Biochemist: The starting design is an 82-residue minibinder against a bacterial bAvd-like domain-containing protein.

Target: MPLVHTLYAAYAAWHDILLKFPKAERYSLGETISRRLLETIELILGAASTADAAEKLKHLREASAKLDTLKLLVRLAKDCRCLPNQHYLDMESRLHEAGKMIGGWLKSIG

Starting binder: MSEAEKLFEEVREKFGENYGDLFEMMMEQRIIHLIYQLRGEFDERGYDVDDEEVAEKILKIAKKKIYKKFAKMAEKFIKAFS

The predicted pose of the binder on its target:
């Protein structure tokens, strides 16, 4: 499933970024980003594993909302100089791609 | 080997190492989060959460609950994509 692969790769890239995150932000902003990314993955796996259309839509809408917030948090991390601009652009690109896939999935159900 | 770990191995065999590793990583993070939650709850009840026996009990509770959750999630994933 391309969406799950995209999110897995995003988490792997994020994990490497977090290892170099400033100590002052690692357990606040850094942890929040990590948690939201994992929550998004869990929602997508939940959506993929249910046959009920209403439940799929609920999971996908929540995943989309968390992903949108996640993009803002990653931007904030860059603005606070927690990661280099190159890593920010890479993460932003991965999250944008995932958002497009969620949007396409929502459209296919609706 | 737990039921969750057996199911993660089935995920690896059917869908690739990266998906099995993803399930394992997510489960470990959920266990860590639940441990911190339980430590707070036990501390409020008057337990010494730094006592080794109490810490082991908290770990056992967290593992049991989260392993069961992730076994169900992995099983649903396998059925949906097999």
């Amino acid at each position: 499933m391309p969406l799950v692969h995209t999110l897995y790769a995003a988490y792997a890239a994020w994990h490497d970024i977090l290892l170099k995150f400033p100590k002052a932000e690692r357990y606040s902003l850094g942890e929040t980003i990590s948690r939201r990314l994992l929550e998004t993955i869990e929602l997508i796996l939940g959506a993929a594993s249910t046959a009920d259309a209403a439940e799929k839509l609920k999971h996908l809408r929540e995943a989309s909302a968390k992903l949108d917030t996640l993009k803002l948090l990653v931007r904030l991390a860059k603005d606070c100089r927690c990661l280099p601009n190159q890593h920010y652009l890479d993460m932003e690109s991965r999250l944008h791609e995932a958002g497009k896939m969620i949007g396409g999935w929502l459209k296919s159900i609706g | 080997m737990s039921e969750a770990e057996k199911l993660f191995e089935e995920v690896r065999e059917k869908f690739g190492e990266n998906y099995g590793d993803l399930f394992e990583m997510m489960m470990e993070q959920r266990i860590i989060h639940l441990i911190y939650q339980l430590r707070g709850e036990f501390d409020e009840r008057g337990y010494d959460v730094d006592d080794e026996e109490v810490a082991e009990k908290i770990l056992k509770i967290a593992k049991k609950k989260i392993y069961k959750k992730f076994a169900k999630m992995a099983e649903k994933f396998i059925k949906a994509f097999s």

How does it sit?

Structural biologist: The prediction cannot place it reliably on the target. All structures and outcomes here are computed, and none has been confirmed by experiment.

Biochemist: What does F23S do, in the binder's second helix?

Structural biologist: It scores below the start. Serine removes a large hydrophobic side chain, but neither design docks convincingly, so contacts cannot explain the loss.

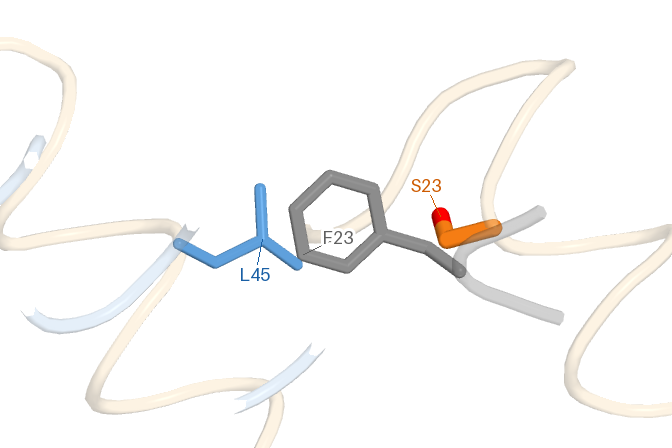
F23S beside target Leu45, with the old side chain gray, the new one orange and the target residue blue. Dashes in these pictures mark polar contacts in a single prediction; the description keeps to bonds found in a majority of the models.

Biochemist: And R30E in helix 2, with K76A and F81N in helix 3?

Structural biologist: That is a predicted gain, and it becomes the parent sequence for further changes. The binder now has a defined position: Asn81 hydrogen-bonds to the backbone of target Ala48, and Ala76 grazes target Ser49. Glu30 lies near the like charge of target Glu42, so the changes may not all help.

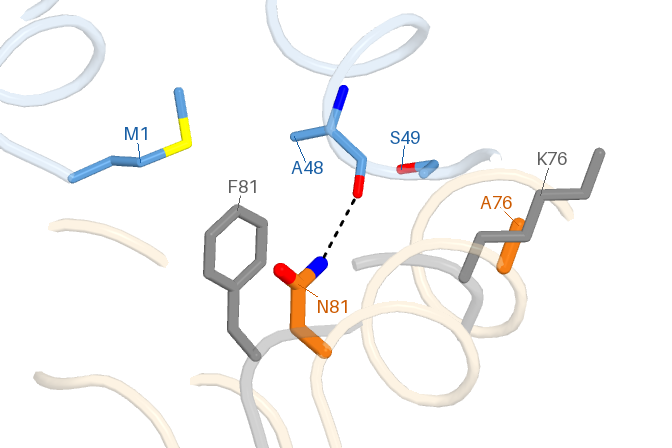
F81N and K76A with target Met1, Ala48 and Ser49.

Biochemist: What about D21L, F23I and N81T?

Structural biologist: This variant scores far below the parent sequence and loses its defined placement. In the parent, Asp21 rests against target Tyr8, Phe23 meets target Leu45, and Asn81 makes its backbone hydrogen bond. Disturbing any of these could be responsible.

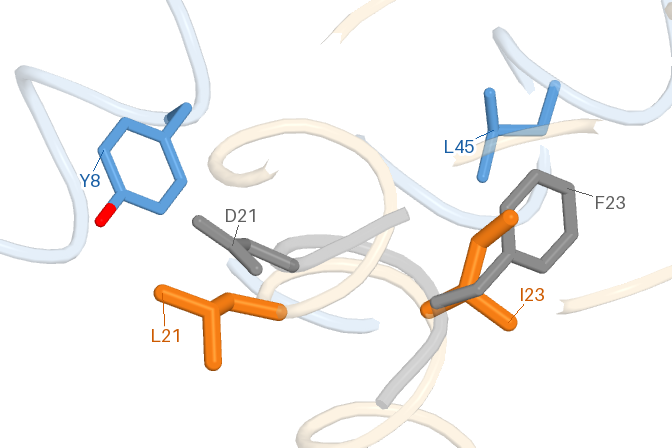
D21L and F23I with target Tyr8 and Leu45.

Biochemist: How does N18F fare, in helix 2?

Structural biologist: It is predicted to bind much more tightly, and is carried forward. Asn18 only brushes target His5 and Tyr8, whereas phenylalanine lies against both and reaches target Val4. The broad nonpolar ring probably buries a patch that the small amide leaves exposed, outweighing binder Phe77's lost contact with target Ala48.

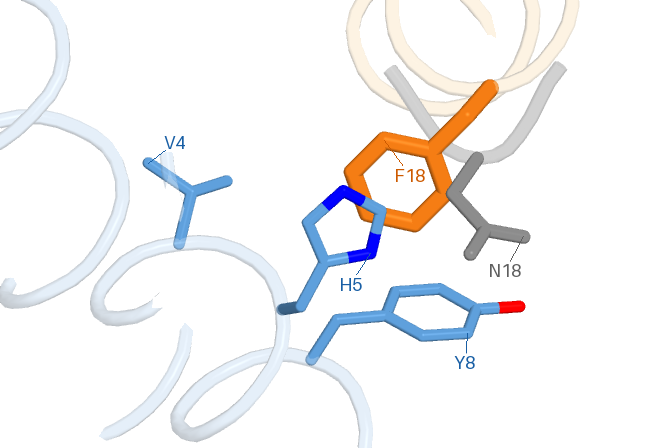
N18F with target Val4, His5 and Tyr8.

Biochemist: And F18Y together with F23I?

Structural biologist: A large predicted loss. Tyr18 hydrogen-bonds to target His5 but gives up the packing against target Val4 and Tyr8, while Ile23 scarcely reaches target Leu45. Binder Tyr19, Leu22 and Met25 also lose contacts. Hydrophobic packing seems to loosen along helix 2, though the two effects cannot be separated.

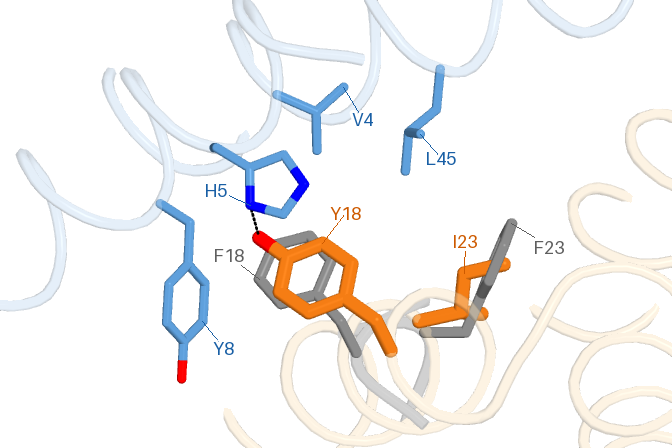
F18Y and F23I with target Val4, His5, Tyr8 and Leu45.

Biochemist: What happens with L22F, M26I and F77L?

Structural biologist: They are predicted to impair binding severely, leaving no reliable docking. In the parent sequence all three positions touch target Leu45, and Leu22 and Met26 also share target Ile41. The replacements are still hydrophobic, which suggests that this surface needs particular shapes too.

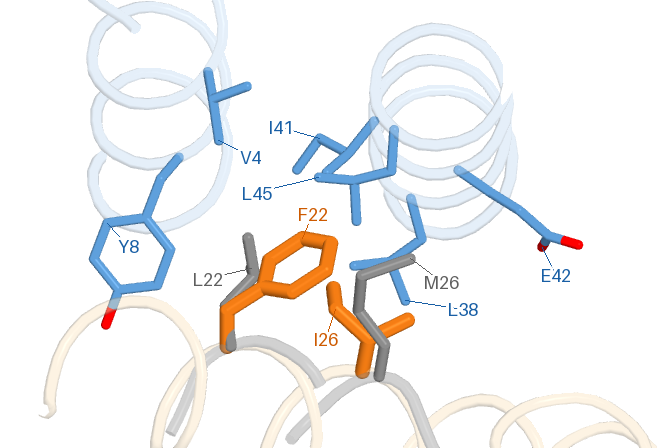
L22F and M26I laid onto the parent's pose, near target Tyr8, Ile41, Glu42 and Leu45.

Biochemist: Does A76K, restoring the original lysine, matter?

Structural biologist: It scores about level with the parent sequence, so alanine stays. Either side chain merely skims target Ser49, suggesting that K76A contributes little to the earlier combined gain.

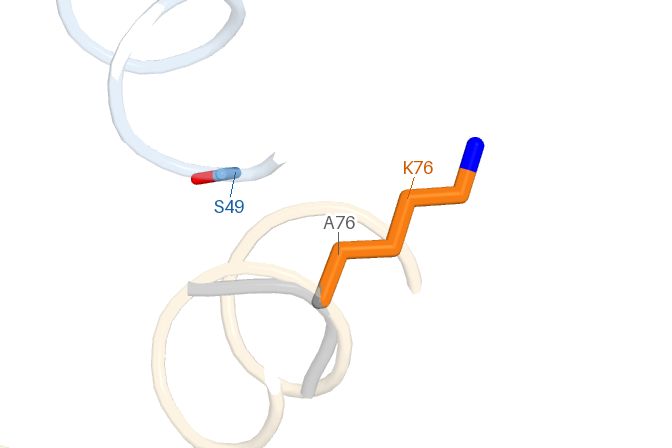
A76K beside target Ser49.

Biochemist: How about F18Q with H33W?

Structural biologist: The pair is predicted to bind more weakly. In helix 2, His33 touches target Arg35, while Trp33 also spreads over target Glu31, Ser34 and Leu38. Gln18 hydrogen-bonds to target His5 but leaves target Val4. Losing the phenyl ring may cost more than tryptophan adds, although neither change is isolated.

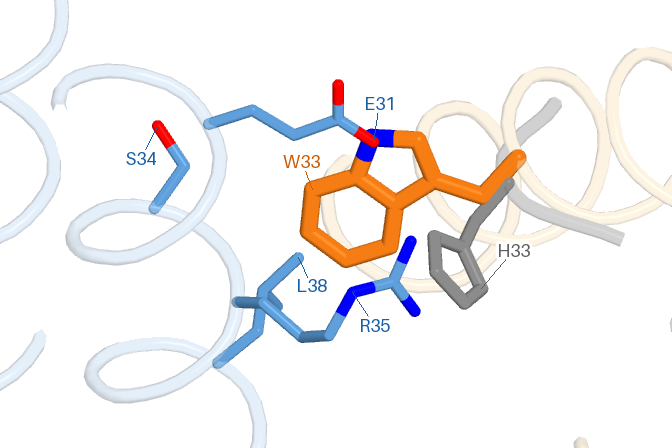
H33W with target Glu31, Ser34, Arg35 and Leu38.

Biochemist: And F18E with E30N?

Structural biologist: That scores far below the parent sequence. Asn30 replaces a likely repulsion from target Glu42 with a hydrogen bond, which looks favorable. Glu18, however, bonds to the backbone of target His5 and no longer covers target Val4 or Tyr8. A charged group probably suits that largely nonpolar patch poorly.

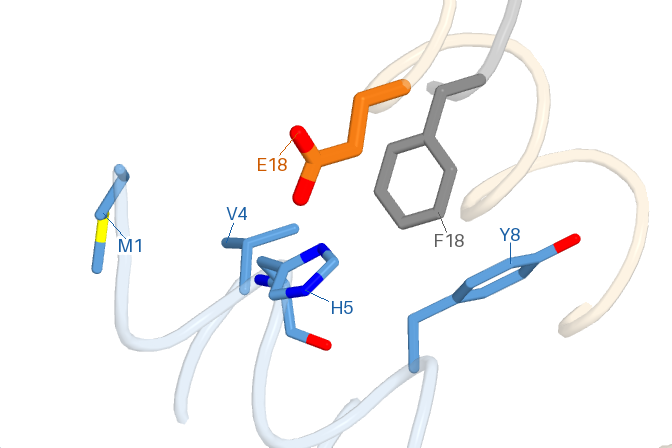
F18E with target Met1, Val4, His5 and Tyr8.

Biochemist: What do F18T and L22M give?

Structural biologist: The predicted loss is large. Thr18 keeps contact with target His5 and Tyr8, and Met22 retains leucine's partners while picking up target Val4. Binder Met25 loses target Leu38. These contacts explain little; perhaps threonine touches the patch without burying it as a ring would.

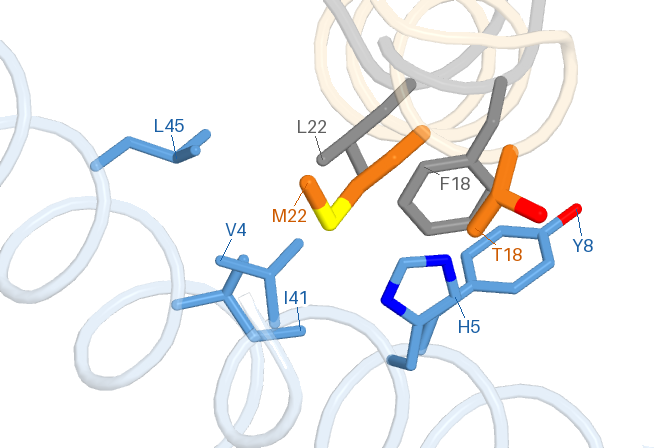
L22M and F18T with target Val4, His5, Tyr8, Ile41 and Leu45.

Biochemist: What about E30S with A80T?

Structural biologist: They are predicted to improve binding, and both enter the parent sequence. Ser30 removes the negative charge beside target Glu42, touching it and target Leu38 only lightly. In helix 3, Ala80 simply leans on target Ser49, whereas Thr80 also hydrogen-bonds to its backbone and reaches target Thr50. Elsewhere, binder His33 gains a hydrogen bond to target Glu31, while binder Leu22 and Met25 lose some packing. Either change, or both, could supply the gain.

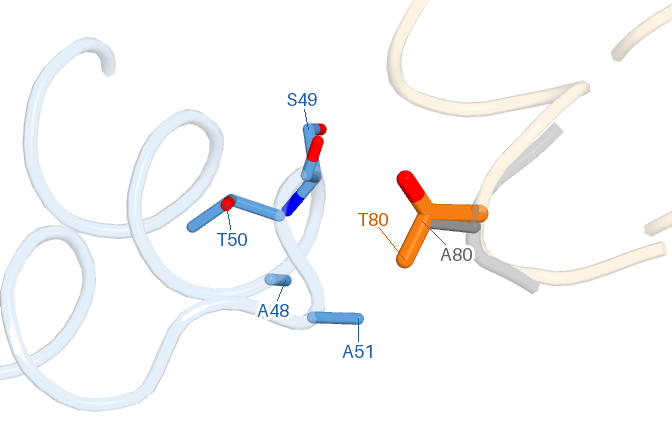
A80T with target Ala48, Ser49, Thr50 and Ala51.

Biochemist: How do L22I and S30W fare?

Structural biologist: This variant is predicted to bind far more weakly. Trp30 adds contacts with target Arg35, Leu38, Glu39 and Glu42. But Ile22 keeps only target Tyr8, losing leucine's contact with target Leu45, and binder Phe77 loses that partner too. Isoleucine's branching near the backbone, or tryptophan's bulk, may upset the fit.

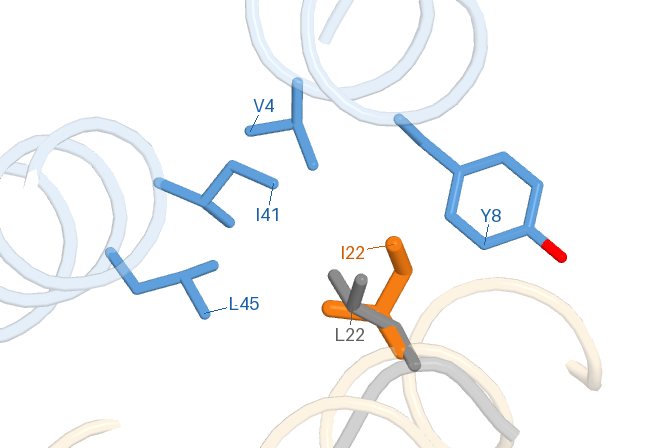
L22I with target Val4, Tyr8, Ile41 and Leu45.

Biochemist: And M26Y with T80E?

Structural biologist: A large predicted loss, with the binder's placement now uncertain. In the parent sequence, flexible Met26 nestles among target Leu38, Ile41, Glu42 and Leu45, where a rigid tyrosine ring may not fit. Glutamate could also forfeit Thr80's hydrogen bond to the target loop.

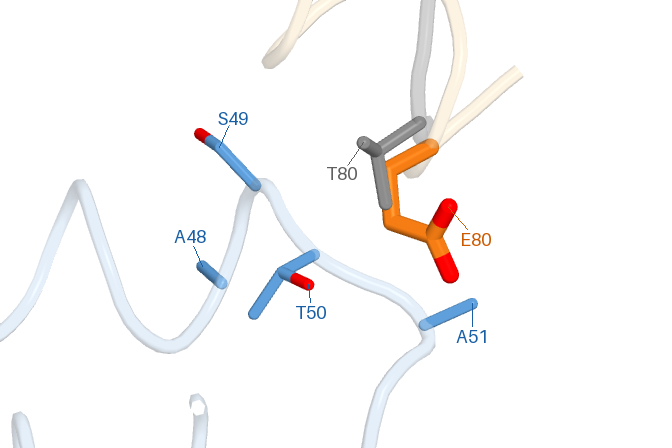
T80E with target Ala48, Ser49, Thr50 and Ala51.

Biochemist: What does F18N do alone?

Structural biologist: It scores far below the parent sequence. The ring's contacts with target Val4, His5 and Tyr8 disappear, and asparagine finds no consistent partner. This mirrors N18F and supports the ring's importance in this background as well.

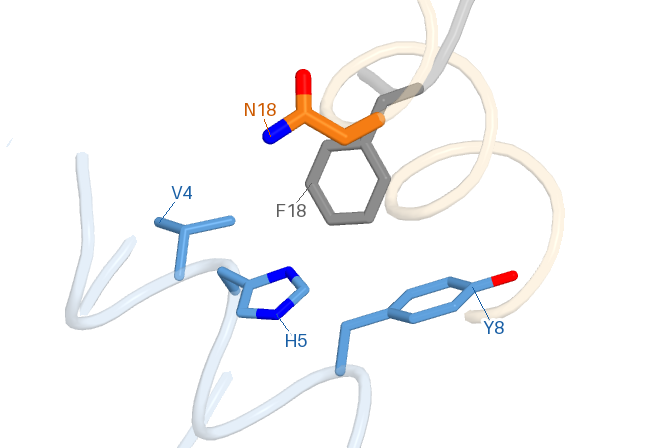
F18N with target Val4, His5 and Tyr8.

Biochemist: How about S30R, Y67E and K69E?

Structural biologist: Together they are predicted to impair binding. Arg30 forms a salt bridge with target Glu42, but reversing the charge of Lys69, in helix 3, removes the existing bridge to that residue. Binder Gln29 also lets go of target Tyr11, and position 67 makes no lasting contact either way. The new bridge apparently does not compensate.

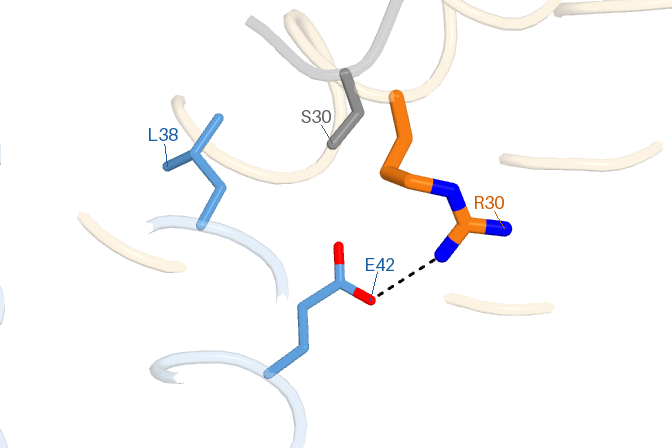
S30R with target Leu38 and Glu42.

Biochemist: And Y19M, in helix 2?

Structural biologist: Predicted binding is essentially unchanged, and tyrosine stays. Tyr19 hydrogen-bonds to the backbone of target Met1 and sits against target Val4, while methionine only grazes target Val4 and Leu45. That hydrogen bond therefore seems dispensable.

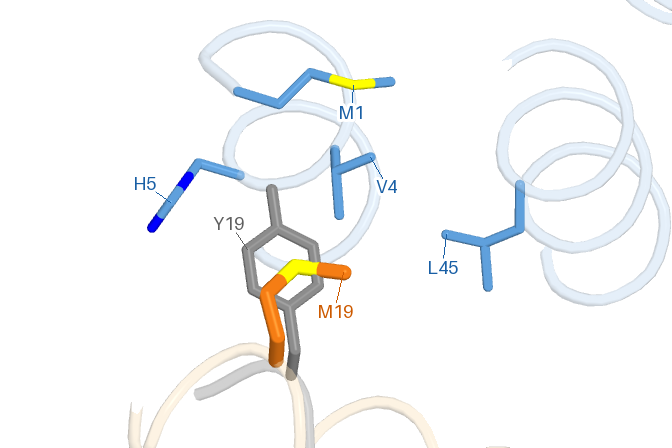
Y19M with target Met1, Val4, His5 and Leu45.

Biochemist: What happens with Y19R, H33R and K69S?

Structural biologist: The variant scores far below the parent sequence, and no dependable arrangement emerges. It puts a charge where Tyr19 meets target Val4, puts arginine where His33 meets target Glu31 and the positive Arg35, and removes Lys69's bridge to target Glu42. Each is a plausible cause.

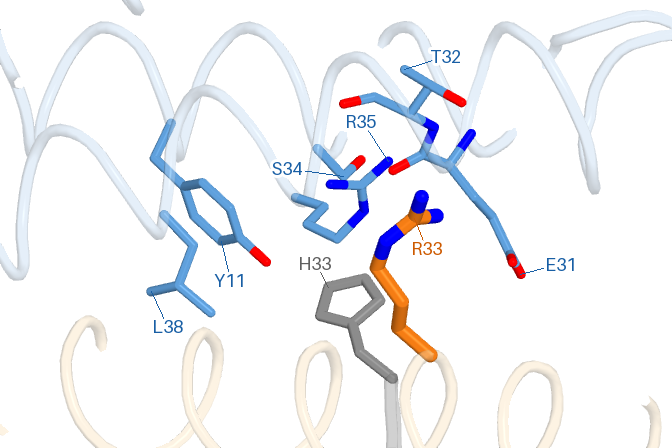
H33R with target Glu31, Ser34, Arg35 and Leu38.

Biochemist: Which design is best overall?

Structural biologist: The one carrying N18F, R30S, K76A, A80T and F81N relative to the start. It scores far above the starting design, and its interface is confidently predicted.

Final binder: MSEAEKLFEEVREKFGEFYGDLFEMMMEQSIIHLIYQLRGEFDERGYDVDDEEVAEKILKIAKKKIYKKFAKMAEAFIKTNS

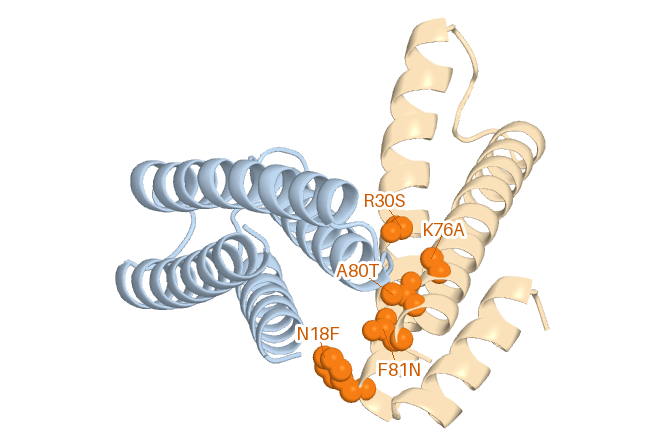
The whole final complex, with the target pale blue, the binder pale orange and side chains that differ from the start as orange spheres.

Biochemist: So what does this target want from a binder?

Structural biologist: The predictions favor a closely fitted hydrophobic face with polar contacts around it. The clearest preference is phenylalanine at binder position 18, covering target Val4, His5 and Tyr8. Binder Leu22, Phe23, Met26 and Phe77 surround target Leu45, and their shapes appear to matter, although that evidence comes mostly from combined changes.

Around this core, the favored binder has Lys69 pairing with target Glu42, a small neutral serine nearby at position 30, and Gln29 and His33 hydrogen-bonding to target Tyr11 and Glu31. Its Thr80 and Asn81 offer short polar side chains to the target loop's backbone. Binder position 19 tolerates methionine, and 76 takes alanine or lysine.

The predictions argue against polar replacements for binder Phe18, reshaping the hydrophobic core and, less certainly, removing binder Lys69. A new hydrogen bond or salt bridge is no assurance of a predicted gain when existing contacts are given up for it.